An aspartate on a helix is the most distinctive residue of this site, a negative charge set between an alanine and a leucine. It belongs to the target, a bacterial AtuA-like ferredoxin-fold domain-containing protein, and the binder is a 121-residue nanobody. Nothing here has been tested at the bench: all structures and effects on binding are computed predictions.

Target sequence: MTTHSVSLHRIAMTRSGDKGDIANIGVVAFSADLYVLLKERLTPARVKQYFKNMVRGDIVIHPMDNIHALQIVMSRALDGGATRTLRFDQTGKSMSVLIQSLEIPFGDNEMALVPPRPPFELAE

Starting nanobody: QVQLVESGGALVQPGGSLRLSCAASGFTYSKTWDRWYRQAPGKEREWVAGINSLFNNTSYEDSVKGRFTISRDDARNTVYLQMNSLKPEDTAVYYCAKRPSGRSLDPIDYWGQGTQVTVSS

The two are predicted to dock like this:
Amino acid sequence: MTTHSVSLHRIAMTRSGDKGDIANIGVVAFSADLYVLLKERLTPARVKQYFKNMVRGDIVIHPMDNIHALQIVMSRALDGGATRTLRFDQTGKSMSVLIQSLEIPFGDNEMALVPPRPPFELAE
Amino acid sequence: QVQLVESGGALVQPGGSLRLSCAASGFTYSKTWDRWYRQAPGKEREWVAGINSLFNNTSYEDSVKGRFTISRDDARNTVYLQMNSLKPEDTAVYYCAKRPSGRSLDPIDYWGQGTQVTVSS
């Protein structure tokens, strides 16, 4: 069984906001099956590993089963001092864009769940 | 009540072909993630192929790529597995599995009872 790494943007939409040094990212899966998989594999540990020092506090993930969404709440996010360029992008939007490249493991048997890329994959 | 019935299993010589069917009844979802599994004697059940009607994607286990084709007939509520160039190692009981895809909040797999495929000279 071969394992694939699938970037989050292929399987979910992300939206975010922040208030102070708390960041919120909504992850809305493109299907119920993808939501079940994300509930299992998009863990606080994986998010912490991805963001490393950008998030110095706790990460809590709240499932919202009825809309196939996970709400990621991160404390002490965006705390980079006055000289960080993230202050110019300090809406949660830059974190929701950054998380789009987070990779989730998929087995061969699960690859049919991943939507095909659009022709040319041009973000058209 | 949901029922899945596999059919088409038979004894066939190496190099032969078979088409398995998985007919569903009592199933109310229009979009499903359908899969075929197989279990040889003394082995664990293994995944063979899958099709997701929400995205029309297919996937195959490496040893069957190019030989097996999964497909759907939505009008008949039936999933097929076309098996070509059959080998003795394809001998197994084949099971279909069906899960509502897309909007379902209750991701329960439904399973058939299986159909026997034997590849022997």

Numbering is sequential along each chain and follows no antibody scheme. Each trial makes replacements in the parent sequence, meaning the best nanobody so far.

## Trial 1: Gly50Met

Gly50 in CDR2 only grazes the target's Ala112. Carrying Gly50Met, the modelled complex appears less stable than that of the parent sequence, so glycine stays. No reliable pose emerges, although a long side chain may well lack room where there was only a hydrogen.

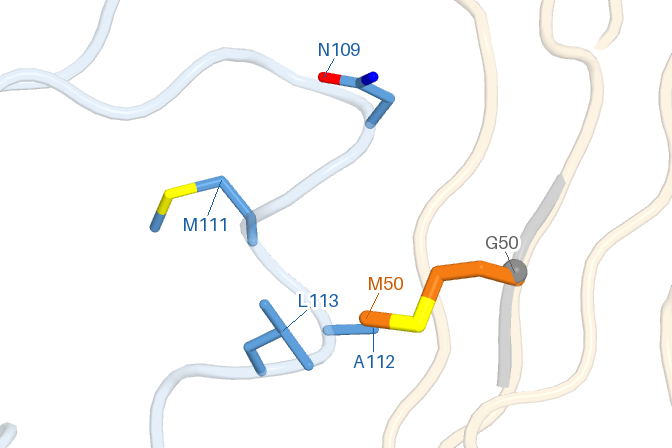
Gly50Met laid onto the parent's pose, with the old residue gray, the new one orange and target residues Asn109, Met111, Ala112 and Leu113 blue. These views use one predicted model apiece and draw its polar contacts as dashes; the text follows the consensus of the predictions, so the two can differ.

## Trial 2: Ser104Phe

Ser104 in CDR3 makes marginal contact with the target's Ala32. Grafting Ser104Phe onto the parent sequence loosens its predicted grip, and the replacement is dropped. The variant cannot be placed with confidence, so it is only a guess that the ring crowds the loop.

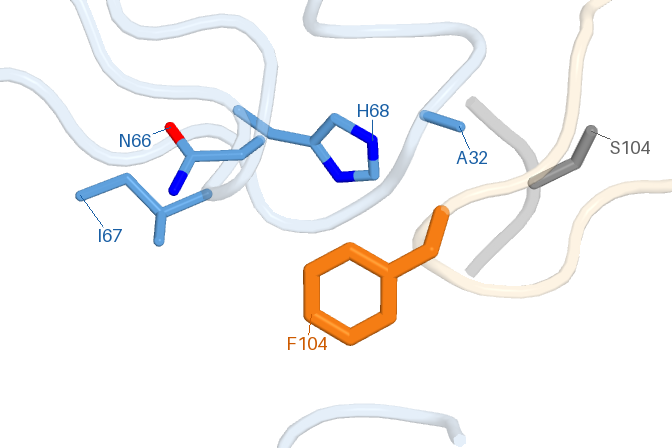
Ser104Phe with target residues Ala32, Asn66, Ile67 and His68.

## Trial 3: Trp33Val

Trp33 in CDR1 rests against the target's Glu110 and Leu113. Set against the parent sequence, the Trp33Val variant is inferior in predicted binding and is discarded. There is no trustworthy pose to inspect, but a short, branched valine probably cannot reach the surface that an aromatic ring covers.

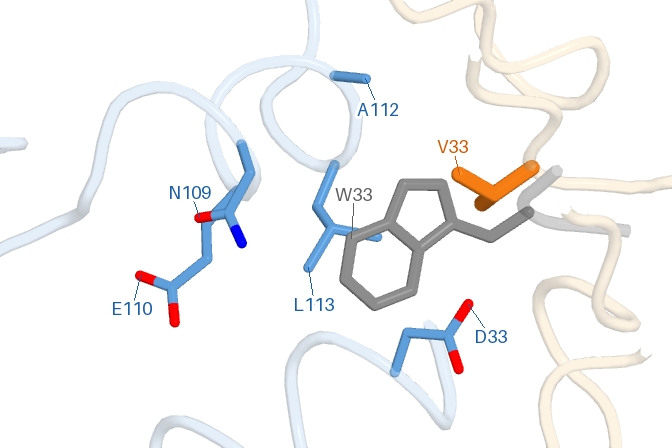
Trp33Val with target residues Asp33, Asn109, Glu110, Ala112 and Leu113.

## Trial 4: Pro107Tyr

The change is Pro107Tyr, at a CDR3 proline that leans on the target's Val36. The computed hold is looser, so proline remains. Where the tyrosine would sit is uncertain. Proline offers a compact nonpolar surface and restricts the backbone, and losing either feature could matter.

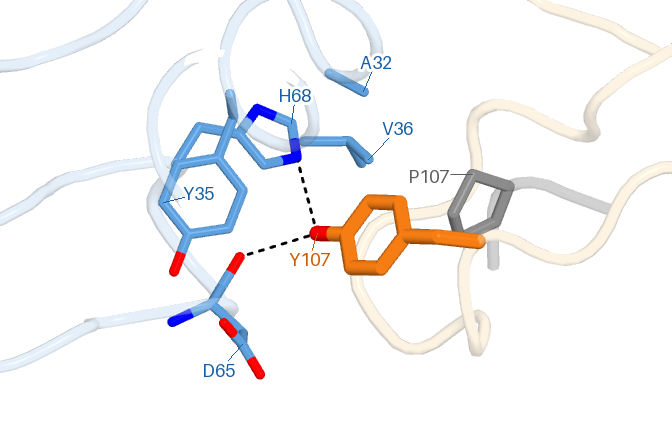
Pro107Tyr with target residues Ala32, Tyr35, Val36, Asp65 and His68.

## Trial 5: Asn57Ser

Asn57 in CDR2 touches the target's Ala112 and Pro116 and hydrogen-bonds to the backbone of Val114. With Asn57Ser, the modelled complex appears more stable, and this variant becomes the parent sequence.

Ser57 stays against the target's Ala112 and now hydrogen-bonds to its backbone, while the binder's Asn52 gives up its own bond there. The binder's Phe55 also leaves the target's Pro116 and picks up Phe30, Ser31 and Leu34. A shorter polar side chain seems to let CDR2 settle differently, so the benefit may extend beyond the serine itself.

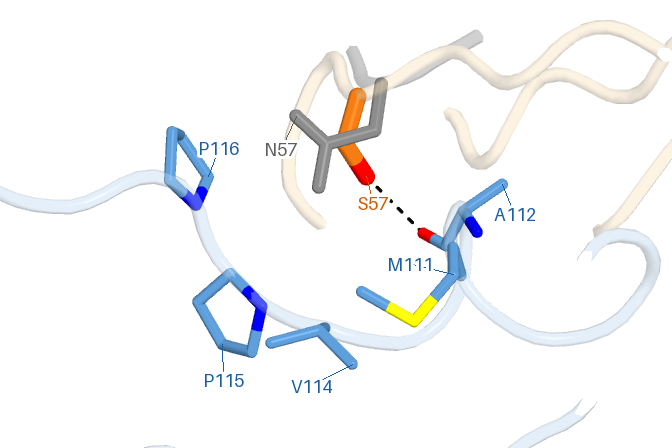
Asn57Ser with target residues Met111, Ala112, Val114, Pro115 and Pro116.

## Trial 6: Arg99Lys

Arg99 in CDR3 forms a salt bridge with the target's Asp33, the helix aspartate. Putting Arg99Lys into the parent sequence improves its predicted grip, and the replacement is carried forward.

Lysine keeps the salt bridge, and the binder's Leu105 gains contact with the target's Ala32. Since the charge is unchanged, shape is the likelier explanation: lysine's smaller tip may let CDR3 lie closer to the helix.

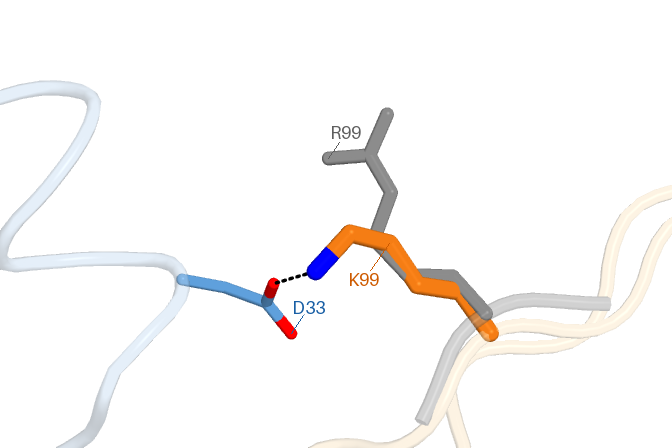
Arg99Lys with the target's Asp33.

## Trial 7: Ser104Gln

Ser104Gln puts a longer polar side chain at the CDR3 position that brushes the target's Ala32. Compared with the parent sequence, its computed binding is inferior, and serine is kept.

Glutamine finds no lasting partner. The binder's Gly102 loses its backbone hydrogen bond with the target's Ala32, and the binder's Leu105 comes away from the target's His68. With phenylalanine also unfavorable here, a small residue may be needed to keep its neighbors in place.

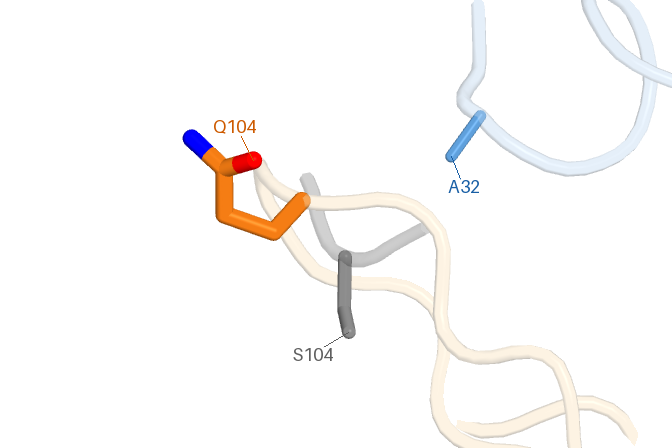
Ser104Gln with the target's Ala32.

## Trial 8: Ser59Lys

Ser59 in CDR2 hydrogen-bonds to the target's backbone at Asp108 and Ala112 and sits against Met111. The predicted effect of Ser59Lys is a far looser hold, so the parent sequence stands.

No dependable pose is found. Lysine near an aspartate sounds attractive, but the serine's hydrogen bonds go to the backbone at short range, and a long charged chain probably cannot fit the same space.

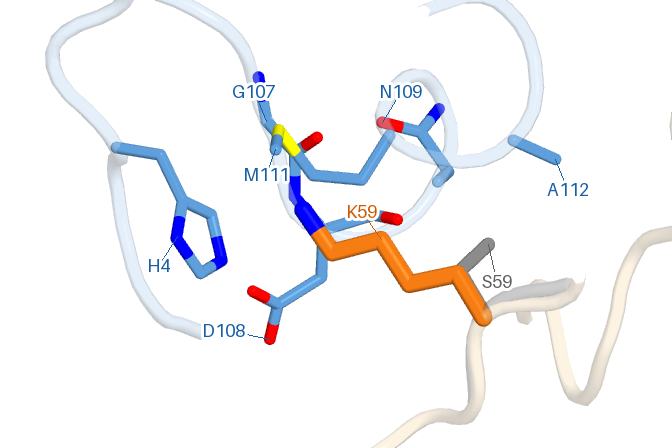
Ser59Lys laid onto the parent's pose, with target residues including Asp108, Asn109, Met111 and Ala112.

## Trial 9: Trp33Phe + Phe55Trp

Trp33 in CDR1 now touches the target's Leu113, while Phe55 in CDR2 lies against the target's Phe30, Ser31, Leu34, Leu113 and Pro115. Carrying Trp33Phe + Phe55Trp, the complex is predicted to be more stable, and both replacements enter the parent sequence.

Phe33 preserves the Leu113 contact. Trp55 covers the target's Phe30 and the stretch from Leu113 to Pro116, and hydrogen-bonds to the Leu113 backbone. Elsewhere, the binder's Leu105 reaches the target's Tyr35, while its Ser57 loses a bond to the target's Val114 backbone and its Ser59 leaves Met111. The indole, with a broad face and an NH donor, plausibly suits this patch, but the gain cannot be assigned to either replacement alone.

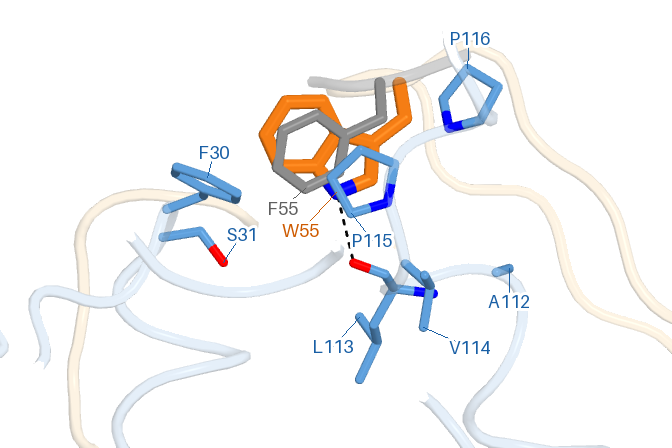
Phe55Trp with target residues Phe30, Ser31 and Ala112 through Pro116.

## Trial 10: Trp55Val

Trp55 in CDR2 spans the target's Phe30 and Leu113 through Pro116, with a hydrogen bond to the Leu113 backbone. Grafting Trp55Val onto the parent sequence greatly loosens its modelled grip, so tryptophan stays.

Valine reaches only Pro115, and the binder's Ser57 loses its bond to the target's Ala112 backbone. Being hydrophobic is apparently not enough, as the side chain must also span the patch.

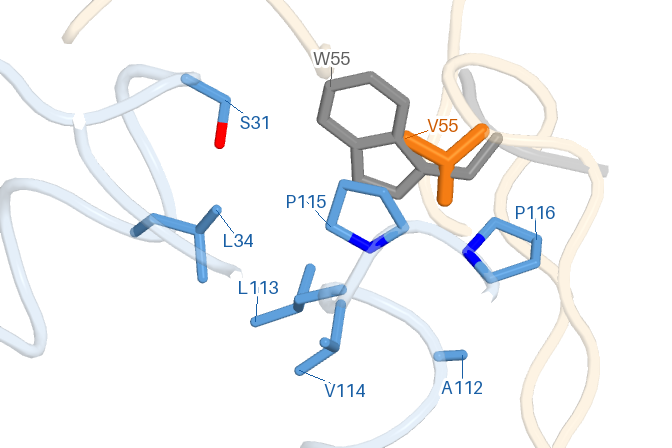
Trp55Val with target residues Ser31, Leu34 and Ala112 through Pro116.

## Trial 11: Ser57Pro + Leu105Ile

Ser57 in CDR2 touches the target's Ala112 and bonds to its backbone, while Leu105 in CDR3 nestles among the target's Ala32, Tyr35, Val36 and Asp65. Set against the parent sequence, Ser57Pro + Leu105Ile is far inferior in predicted binding, and neither is kept.

The variant has no well-defined pose. Proline removes a hydroxyl and constrains the backbone, and isoleucine branches closer to the main chain than leucine does. Either or both could be responsible.

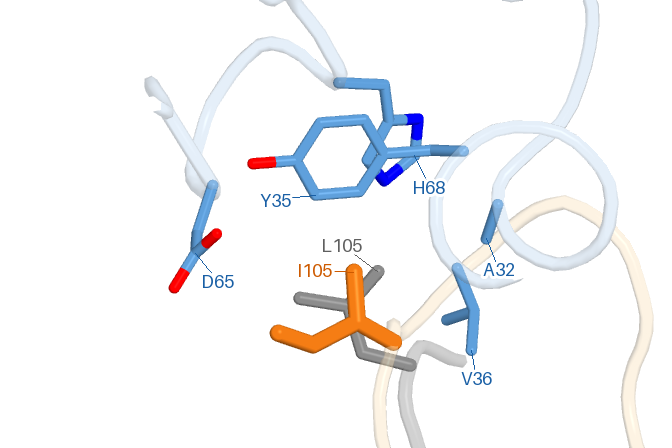
Leu105Ile with target residues Ala32, Tyr35, Val36, Asp65 and His68.

## Trial 12: Phe33Tyr + Leu54Gln

Phe33 in CDR1 rests on the target's Leu113, and Leu54 in CDR2 skims the target's Ser31. With Phe33Tyr + Leu54Gln, the expected hold is much looser, and the pair is rejected.

Tyr33 keeps Leu113 and adds a hydrogen bond to the target's Asn109 backbone, while Gln54 just brushes Phe30 and Ser31. The binder's Ser59 gains contact with the target's Met111 and Ala112, and its Leu105 loses Tyr35. These contacts do not explain so large a drop. Stripping water from the new polar groups may cost more than it returns, but neither replacement is isolated.

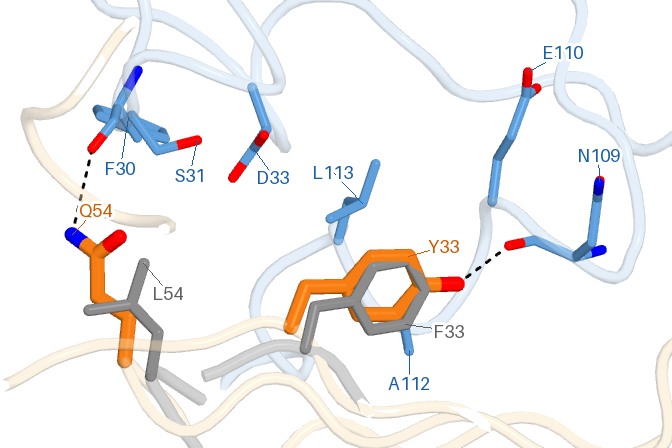
Phe33Tyr + Leu54Gln with target residues including Phe30, Ser31, Asn109 and Leu113.

## Trial 13: Pro100His

Pro100 in CDR3 has only glancing contact with the target's Asp33. Carrying Pro100His, the modelled complex appears far less stable than that of the parent sequence, so proline is retained. No convincing pose emerges. Since the proline touches so little, its likely role is to shape the loop that faces the helix.

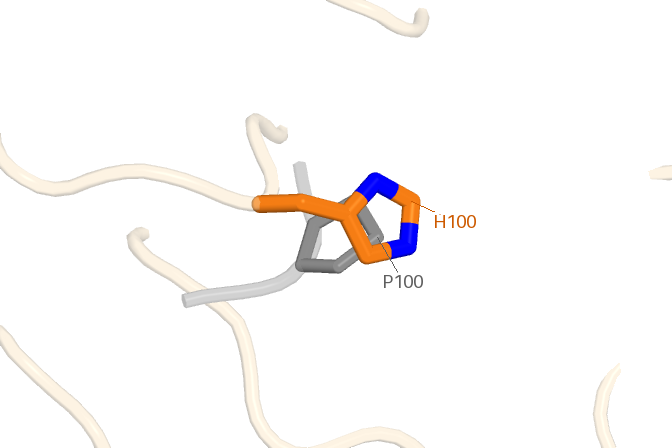
Pro100His laid onto the parent's pose, with no target residue near enough to be drawn.

## Trial 14: Gly102Asp

Gly102 in CDR3 uses its backbone to hydrogen-bond with the target's Asp33 and the backbone of Ala32. Adding Gly102Asp to the parent sequence weakens its predicted grip, and glycine stays.

Asp102 makes no persistent contact. The binder's Trp55 gains the target's Ser31, while framework Asp62 loses a hydrogen bond to the target's Thr2. A side chain may obstruct the close backbone approach, and a negative one may also be repelled by Asp33.

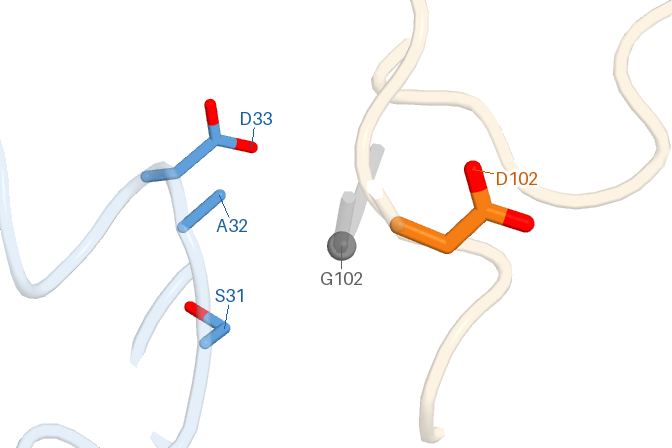
Gly102Asp with target residues Ser31, Ala32 and Asp33.

## Trial 15: Leu54Ile + Trp55Phe

In CDR2, Leu54 hardly reaches the target's Ser31, while Trp55 covers Phe30 and Leu113 through Pro116 and bonds to the Leu113 backbone. Compared with the parent sequence, Leu54Ile + Trp55Phe is inferior in computed binding and is not adopted.

Ile54 remains peripheral. Phe55 touches the target's Phe30, Ser31, Leu34, Leu113 and Pro115 but makes no hydrogen bond. The binder's Ser57 gains a bond to the target's Val114 backbone, and its Ser59 meets Met111 and Ala112. Meanwhile, the binder's Asn52 and Asp62 lose the target's Ala112 and Thr2, respectively. Losing the indole is a plausible cause, although isoleucine may contribute.

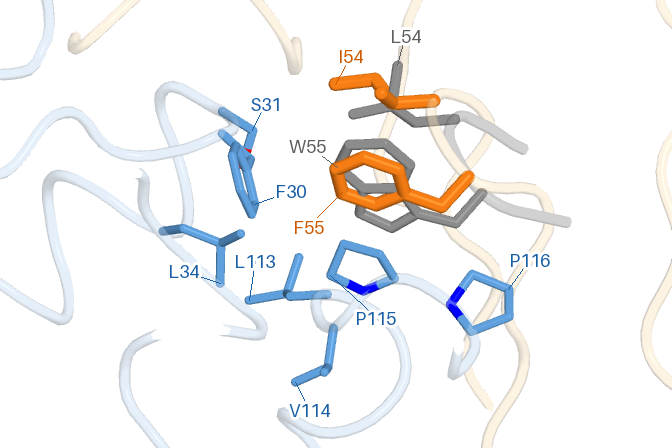
Leu54Ile + Trp55Phe with target residues Phe30, Ser31, Leu34 and Leu113 through Pro116.

## What the predictions favor

The best design comes from trial 9 and carries Trp33Phe + Phe55Trp + Asn57Ser + Arg99Lys. Its predicted binding is far better than that of the starting nanobody, with moderate confidence in the modelled interface.

Final sequence: QVQLVESGGALVQPGGSLRLSCAASGFTYSKTFDRWYRQAPGKEREWVAGINSLWNSTSYEDSVKGRFTISRDDARNTVYLQMNSLKPEDTAVYYCAKKPSGRSLDPIDYWGQGTQVTVSS

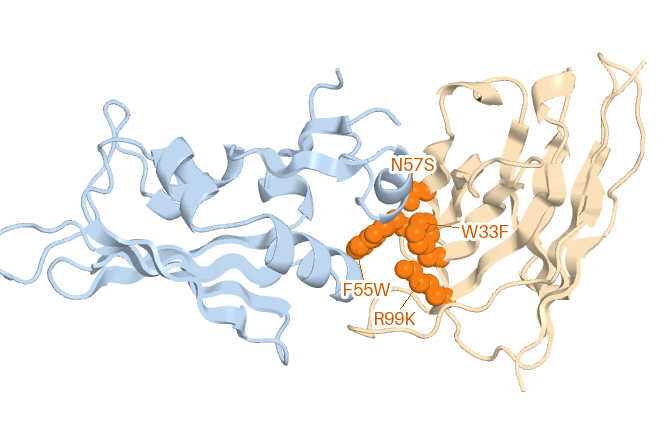
The whole final complex, with the target pale blue, the binder pale orange and the side chains that differ from the start as orange spheres.

Along the target's Ala112 to Pro116 stretch, the predictions favor a large aromatic at binder position 55, preferably tryptophan, and small hydrogen-bonding serines at 57 and 59. Position 33 suits an aromatic against the target's Leu113, with phenylalanine in the best design. Framework Trp47 rests on the target's Asp108 and Asn109, though no trial tests it.

At the helix bearing the target's Asp33, they favor lysine at binder position 99 and an otherwise undisturbed CDR3. Ser101 and Gly102 supply hydrogen bonds, Leu105 covers the nonpolar surface, and the prolines at 100 and 107 are worth keeping.

The predictions argue against larger side chains at binder positions 50, 59 and 104, valine at 33 or 55, and aspartate at 102. They also disfavor Ser57Pro + Leu105Ile and Phe33Tyr + Leu54Gln, though only as pairs.